# Shaping a nanobody against an archaeal winged helix-turn-helix protein

The target is an ArnR1-like winged helix-turn-helix domain-containing protein from Archaea, possibly just one domain of it. The binder is a nanobody.

Target sequence: MGIMGDILNVTADGGREGIIVSAISRKANLSHYAVLDKCEKLVEAGLVESVKNDRNRVFQITEKGLQFFQEFKRFQGLVESMNLRY

Starting nanobody: QLQLVESGGGLVQPGGSLRLSCEASGFTVSKVNNYWYRQAPGKQRELVAFIFLLDMIAYADSVKGRFTISRDNAKNTVYLQMNSLRPEDTAIYYCVTVDITDTGSTEYWGKGTPVTVSS

The site is mostly helical and hydrophobic. At the start, the nanobody's second binding loop, CDR2, lays F50, F52 and L53 across the target's F68, F72 and F75, while binder L54 and M56 reach an adjoining patch that includes target M4, L8 and L42. In CDR1, Y35 hydrogen-bonds to target E71.

All structures and outcomes here are computed, so experiments could tell a different story. Numbering runs sequentially along each chain, with no antibody scheme. Each design modifies the parent sequence, meaning the best one so far.

## L53R+L54V

Problem: What happens when adjacent CDR2 leucines become arginine and valine?

Solution: L53R+L54V ranks lower. In the parent sequence, L53 rests on target F68, and L54 meets target M4, K41 and L42. The variant cannot be placed reliably. A charge beside F68 may be costly, but the two replacements cannot be judged separately.

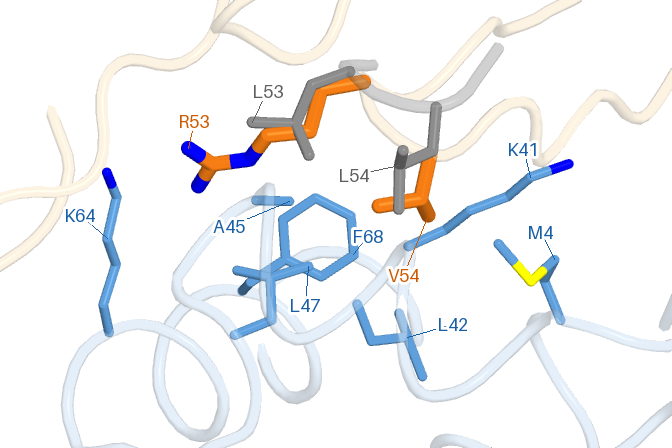
L53R+L54V near target M4, L42 and F68, with old side chains gray, new ones orange and target residues blue. The close-ups each come from a single predicted structure, whose polar contacts are dashed; the text goes by what most predictions agree on, which may be fewer bonds.

## M56F+A58I

Problem: Does CDR2 benefit from bulkier hydrophobic side chains?

Solution: M56F+A58I is predicted to bind worse. Binder M56 nestles among target M4, L8, F68 and F72, while A58 grazes target Q76. The new contacts are uncertain, but a rigid ring may fit poorly where flexible methionine can bend.

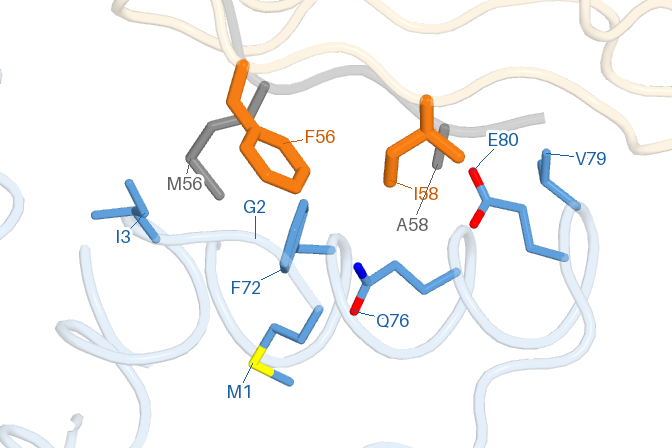
M56F+A58I with target residues including F72, Q76 and V79.

## N33Y+Y59L

Problem: How about adding a tyrosine to CDR1 and removing one from CDR2?

Solution: N33Y+Y59L is inferior by the score and has no dependable placement. Binder N33 originally lies against target F68, whereas Y59 makes no lasting contact. Crowding at position 33 is one possible cause.

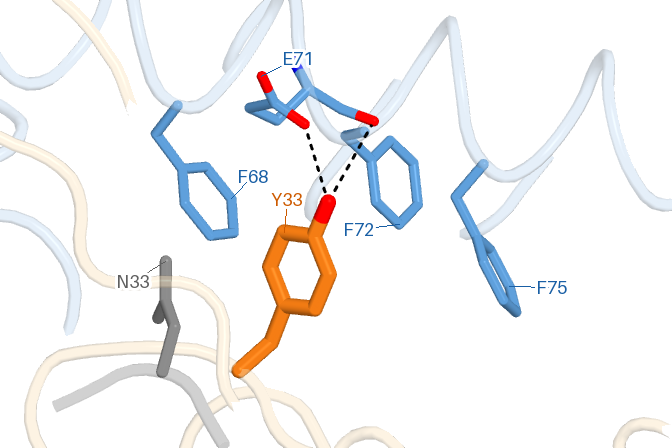
N33Y beside target F68, E71, F72 and F75.

## A58F+D102W

Problem: What do large aromatics in CDR2 and CDR3 do?

Solution: A58F+D102W is computed to be unfavorable. Both original residues sit at the rim, A58 by target Q76 and D102 by target E63 and K64. The new arrangement is unresolved, though such polar surroundings may offer large rings little reward.

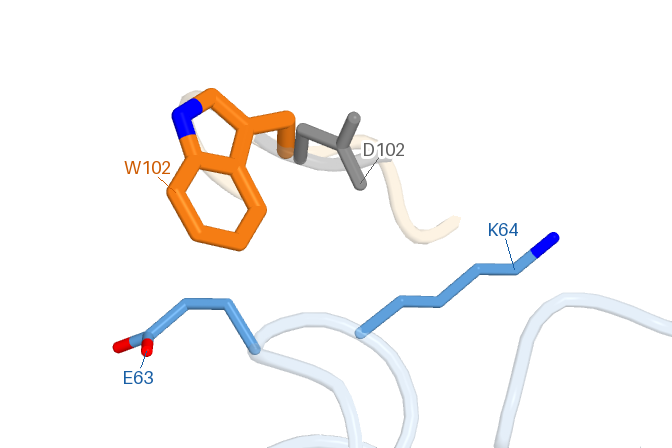
D102W near target E63 and K64, with the variant laid onto the parent's pose.

## L54G+D102N

Problem: What follows from removing a CDR2 side chain and a CDR3 charge?

Solution: L54G+D102N ranks below the parent sequence, without a trustworthy bound structure. Glycine has no side chain to take over leucine's contacts with target M4, K41 and L42. That probably matters more than neutralizing the binder's peripheral D102.

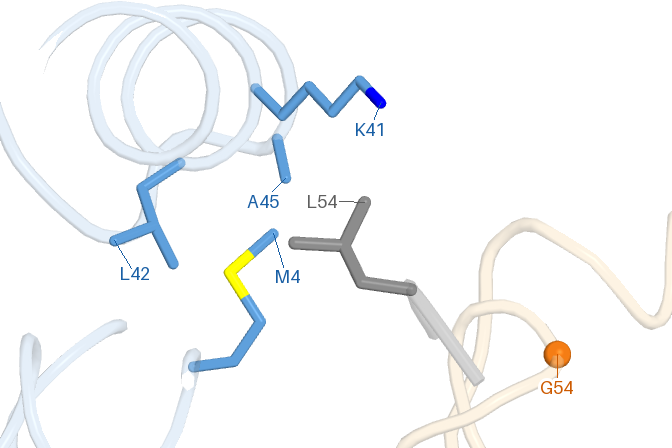
L54G, overlaid on the parent's pose, near target M4, K41 and L42.

## M56V+I100E

Problem: How do a shorter CDR2 residue and an acidic CDR3 residue fare?

Solution: Predicted binding is worse for M56V+I100E, and its position on the target is unclear. Valine may lack methionine's reach toward target M4, L8, F68 and F72. Glutamate also introduces a charge where I100 leans on target Q67 and F68.

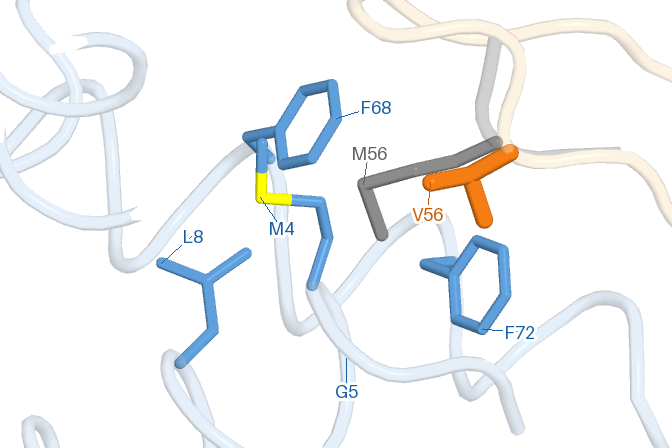
M56V, superimposed on the parent's pose, among target M4, L8, F68 and F72.

## I57M+T103S

Problem: Do conservative replacements in CDR2 and CDR3 matter?

Solution: I57M+T103S ranks higher and becomes the parent sequence. Like isoleucine, M57 only brushes target F72, and position 103 has no steady contact before or after. The gains appear next door: binder M56 adds target F69, and binder A58 settles against target Q76. Removing side chains that branch near the backbone may let the loops adjust.

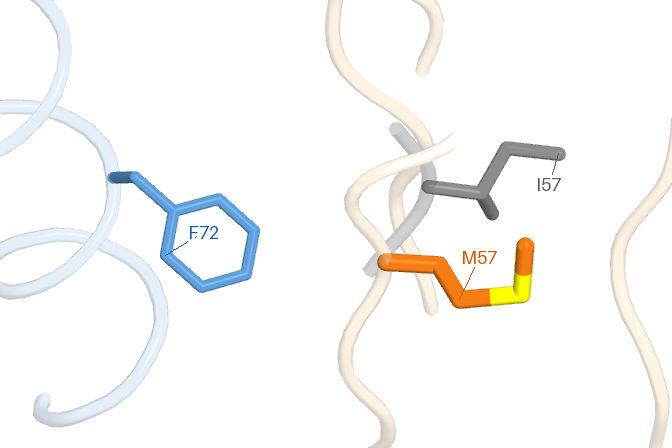
I57M beside target F72.

## L53F+L54W

Problem: Can aromatic rings stand in for the CDR2 leucines?

Solution: By the score, L53F+L54W is inferior. The leucines cover target F68, M4 and L42, and no reliable complex emerges with the rings. Since both replacements remain hydrophobic, size or shape is the likelier difficulty.

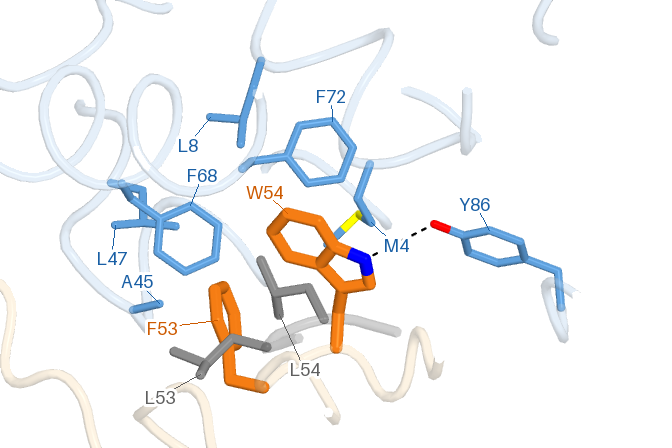
L53F+L54W with target M4, L8, F68 and F72.

## F50Q+L53F

Problem: What if CDR2 loses a phenylalanine at one position and gains it at another?

Solution: F50Q+L53F is predicted to bind far worse. Binder F50 spans target F72, F75, Q76 and V79, a largely nonpolar surface that glutamine probably covers poorly. The variant's geometry is uncertain, and L53F, which alters a contact with target F68, may share the blame.

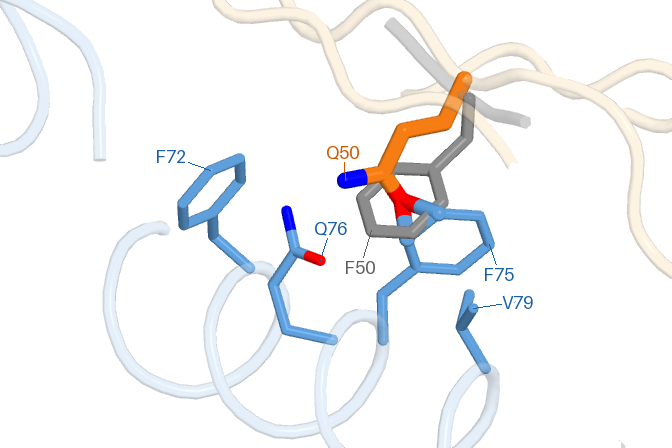
F50Q near target F72, F75, Q76 and V79.

## L54V+V98K

Problem: How does a smaller CDR2 residue combine with a CDR3 lysine?

Solution: L54V+V98K is superior by the score, and both replacements carry forward. V54 keeps leucine's contacts with target M4 and L42 and adds target L47. Position 98, previously out of contact, now puts a positive charge near target R74, hardly an obvious benefit. Elsewhere, binder I100 meets target E71 and binder T101 meets target K64, so better packing may outweigh any repulsion. Valine's acceptance here also casts suspicion on arginine in the earlier L53R+L54V design.

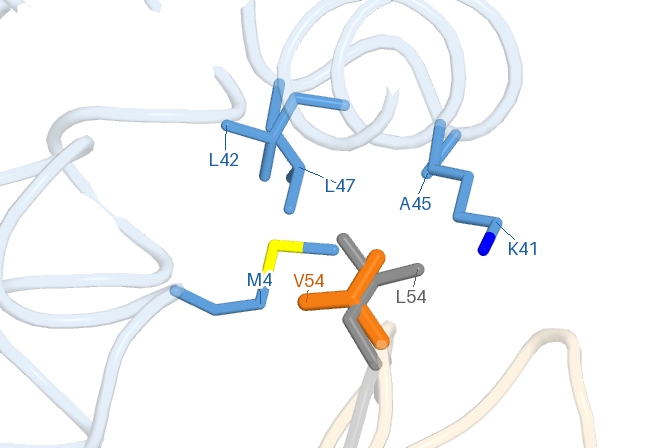
L54V among target M4, K41, L42, A45 and L47.

## V54L+M57I

Problem: What happens when two CDR2 positions return to their starting residues?

Solution: V54L+M57I ranks lower. Position 54 trades target L47 for K41, and position 57 loses its light touch on target F72. Binder M56 parts from target G5 and F69, as does binder I100 from target E71. A new salt bridge between binder K98 and target E71 apparently fails to compensate, so V54 and M57 stay.

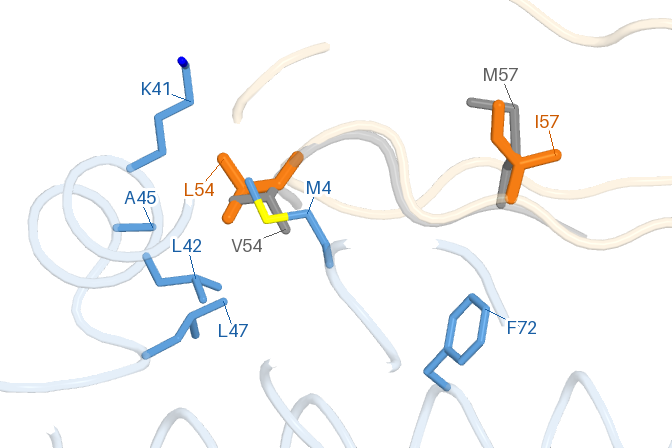
V54L+M57I with target M4, K41, L42, L47 and F72.

## Y35L+F52Y

Problem: How does the design respond to leucine in CDR1 and an extra hydroxyl in CDR2?

Solution: Y35L+F52Y is computed to be strongly unfavorable, with no credible placement. In the parent sequence, Y35 rests against target F75, and F52 sits among target F68, E71 and F72. Tyrosine's hydroxyl may be hard to bury there, although losing the ring at 35 could also contribute.

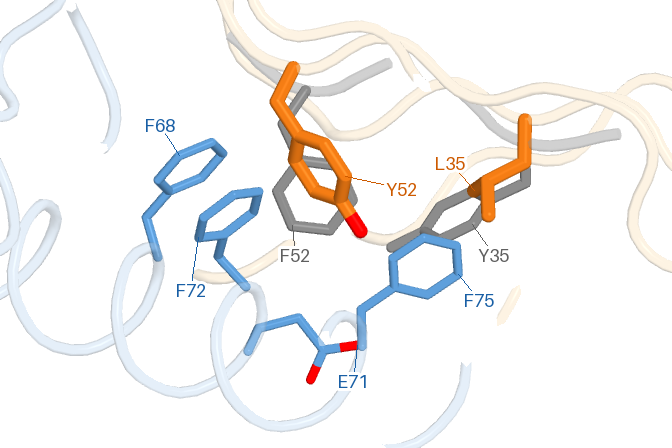
Y35L+F52Y near target F68, E71, F72 and F75.

## V32N+I100A

Problem: What comes of making CDR1 and CDR3 less hydrophobic?

Solution: V32N+I100A is predicted to bind better and is the new parent sequence. Position 32 makes no stable contact in either form. I100's contact with target E71 gives way to a faint one between A100 and target F68, while binder V54 loses target L47. These contacts do not explain the gain.

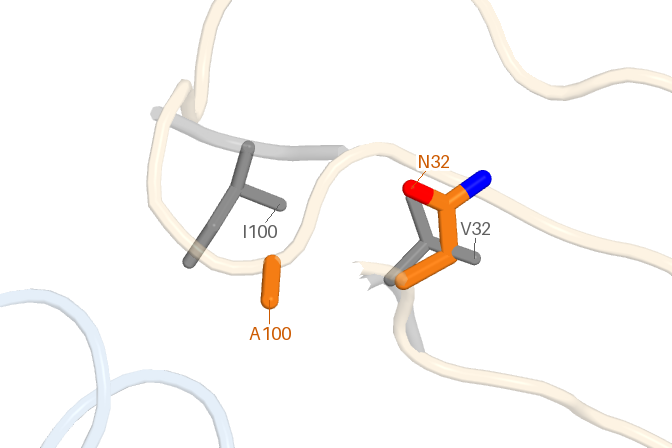
V32N+I100A, with the old binder laid onto the new pose and no target residue close enough to draw.

## F52Y+M56I

Problem: Does CDR2 suit tyrosine paired with a branched replacement for methionine?

Solution: F52Y+M56I ranks far lower, and its contacts cannot be assigned with confidence. In the parent sequence, F52 engages target F68, E71, F72 and F75, while M56 bridges target M4, G5 and L8 to F68, F69 and F72. Both designs containing F52Y fall steeply, suggesting that the hydroxyl is unwelcome, though neither isolates it.

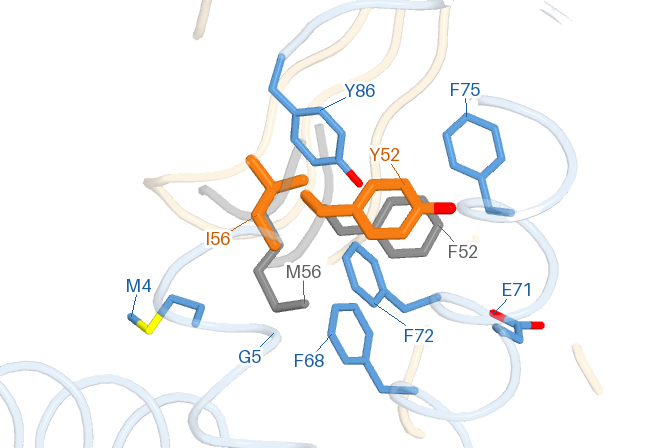
F52Y+M56I with target M4, F68, E71, F72 and F75.

## Y35S+A58G

Problem: What is the effect of trimming side chains in CDR1 and CDR2?

Solution: Y35S+A58G is computed to be favorable, and the pair is kept. S35 retains only a trace of tyrosine's contact with target F75, and G58 gives up alanine's slight contact with target Q76 and V79. Meanwhile, the binder's framework L47 reaches target L78, and binder S103 hydrogen-bonds to target Q67, including through the backbone. Less bulk may let the nanobody seat more comfortably.

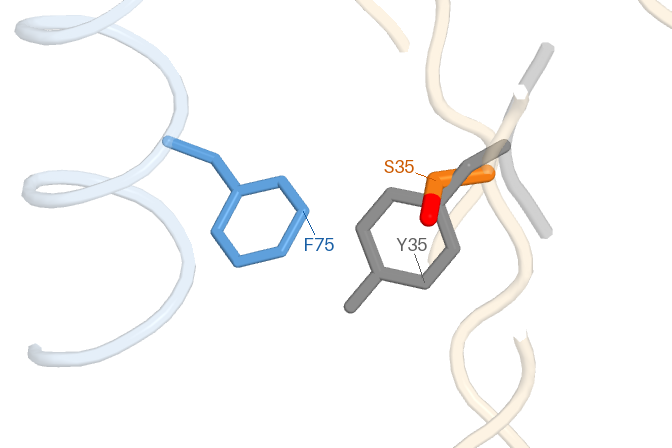
Y35S beside target F75.

## N33W+T101Y

Problem: How do aromatics fare in place of small polar residues in CDR1 and CDR3?

Solution: N33W+T101Y is far inferior by the score. Binder N33 now only skims target F68 and E71, and T101 lies against target K64. Without a reliable structure for the variant, crowding is a guess, but one consistent with the earlier N33Y design.

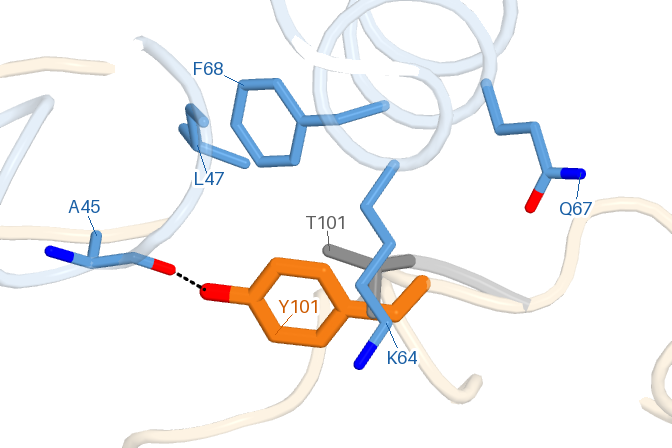
T101Y near target K64, Q67 and F68.

## F50Y+Y59F

Problem: What if phenylalanine and tyrosine trade places within CDR2?

Solution: F50Y+Y59F ranks about the same, leaving the parent sequence unchanged. Y50 keeps target F72, F75 and V79 but loses Q76, and position 59 grazes target V79 either way. Position 50 seems to tolerate a hydroxyl when the ring remains.

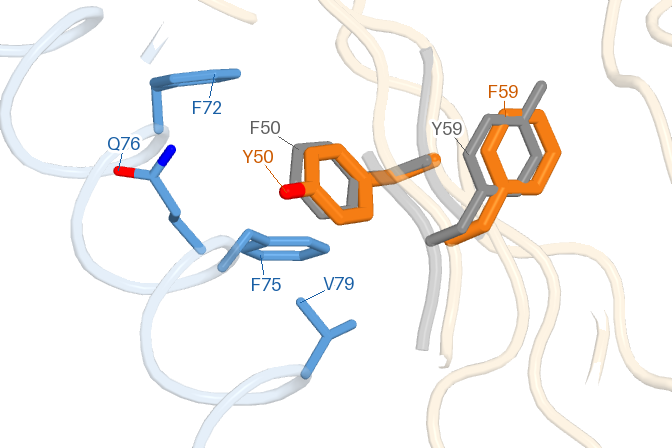
F50Y+Y59F with target F72, F75, Q76 and V79.

## The resulting nanobody

The best design combines I57M+T103S, L54V+V98K, V32N+I100A and Y35S+A58G. It ranks far above the start, and its interface is predicted with confidence.

Final sequence: QLQLVESGGGLVQPGGSLRLSCEASGFTVSKNNNSWYRQAPGKQRELVAFIFLVDMMGYADSVKGRFTISRDNAKNTVYLQMNSLRPEDTAIYYCVTKDATDSGSTEYWGKGTPVTVSS

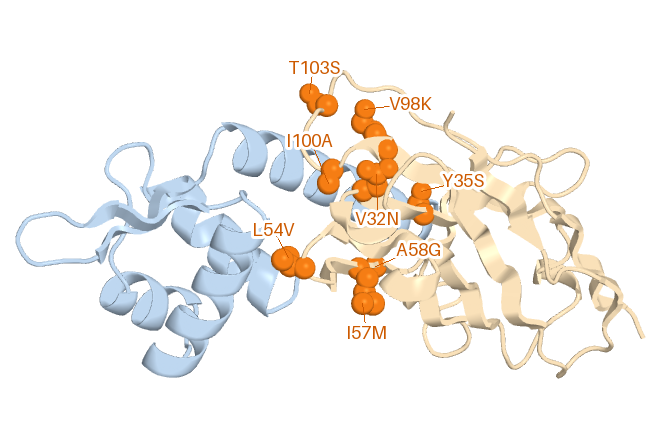
The final complex, with the target pale blue, the binder pale orange and side chains that differ from the start as orange spheres.

## What this target wants from a binder

The predictions favor a closely fitted hydrophobic CDR2. Binder F50 and F52 cover the target's F68, F72 and F75, with either phenylalanine or tyrosine acceptable at 50 and phenylalanine preferred at 52. Leucine at 53 meets target L47 and F68, compact valine at 54 meets target M4 and L42, and flexible methionine at 56 reaches among target M4, L8, F68 and F72.

Around this core, the binder's framework L47 covers target F75, L78 and V79, its E46 meets target M82, and its D61 hydrogen-bonds to target N83. In CDR3, small polar T101 and S103 engage target K64 and Q67, respectively. The best design also has small residues at binder positions 35, 58 and 100.

Because replacements come in pairs, individual preferences remain inferences. With that caution, the predictions disfavor large rings at binder positions 33, 101 and 102, bulk at 58, glutamine at 50, tyrosine at 52, arginine or phenylalanine at 53, glycine or tryptophan at 54, and branched or aromatic residues at 56. They favor preserving the hydrophobic core and leaving room around it.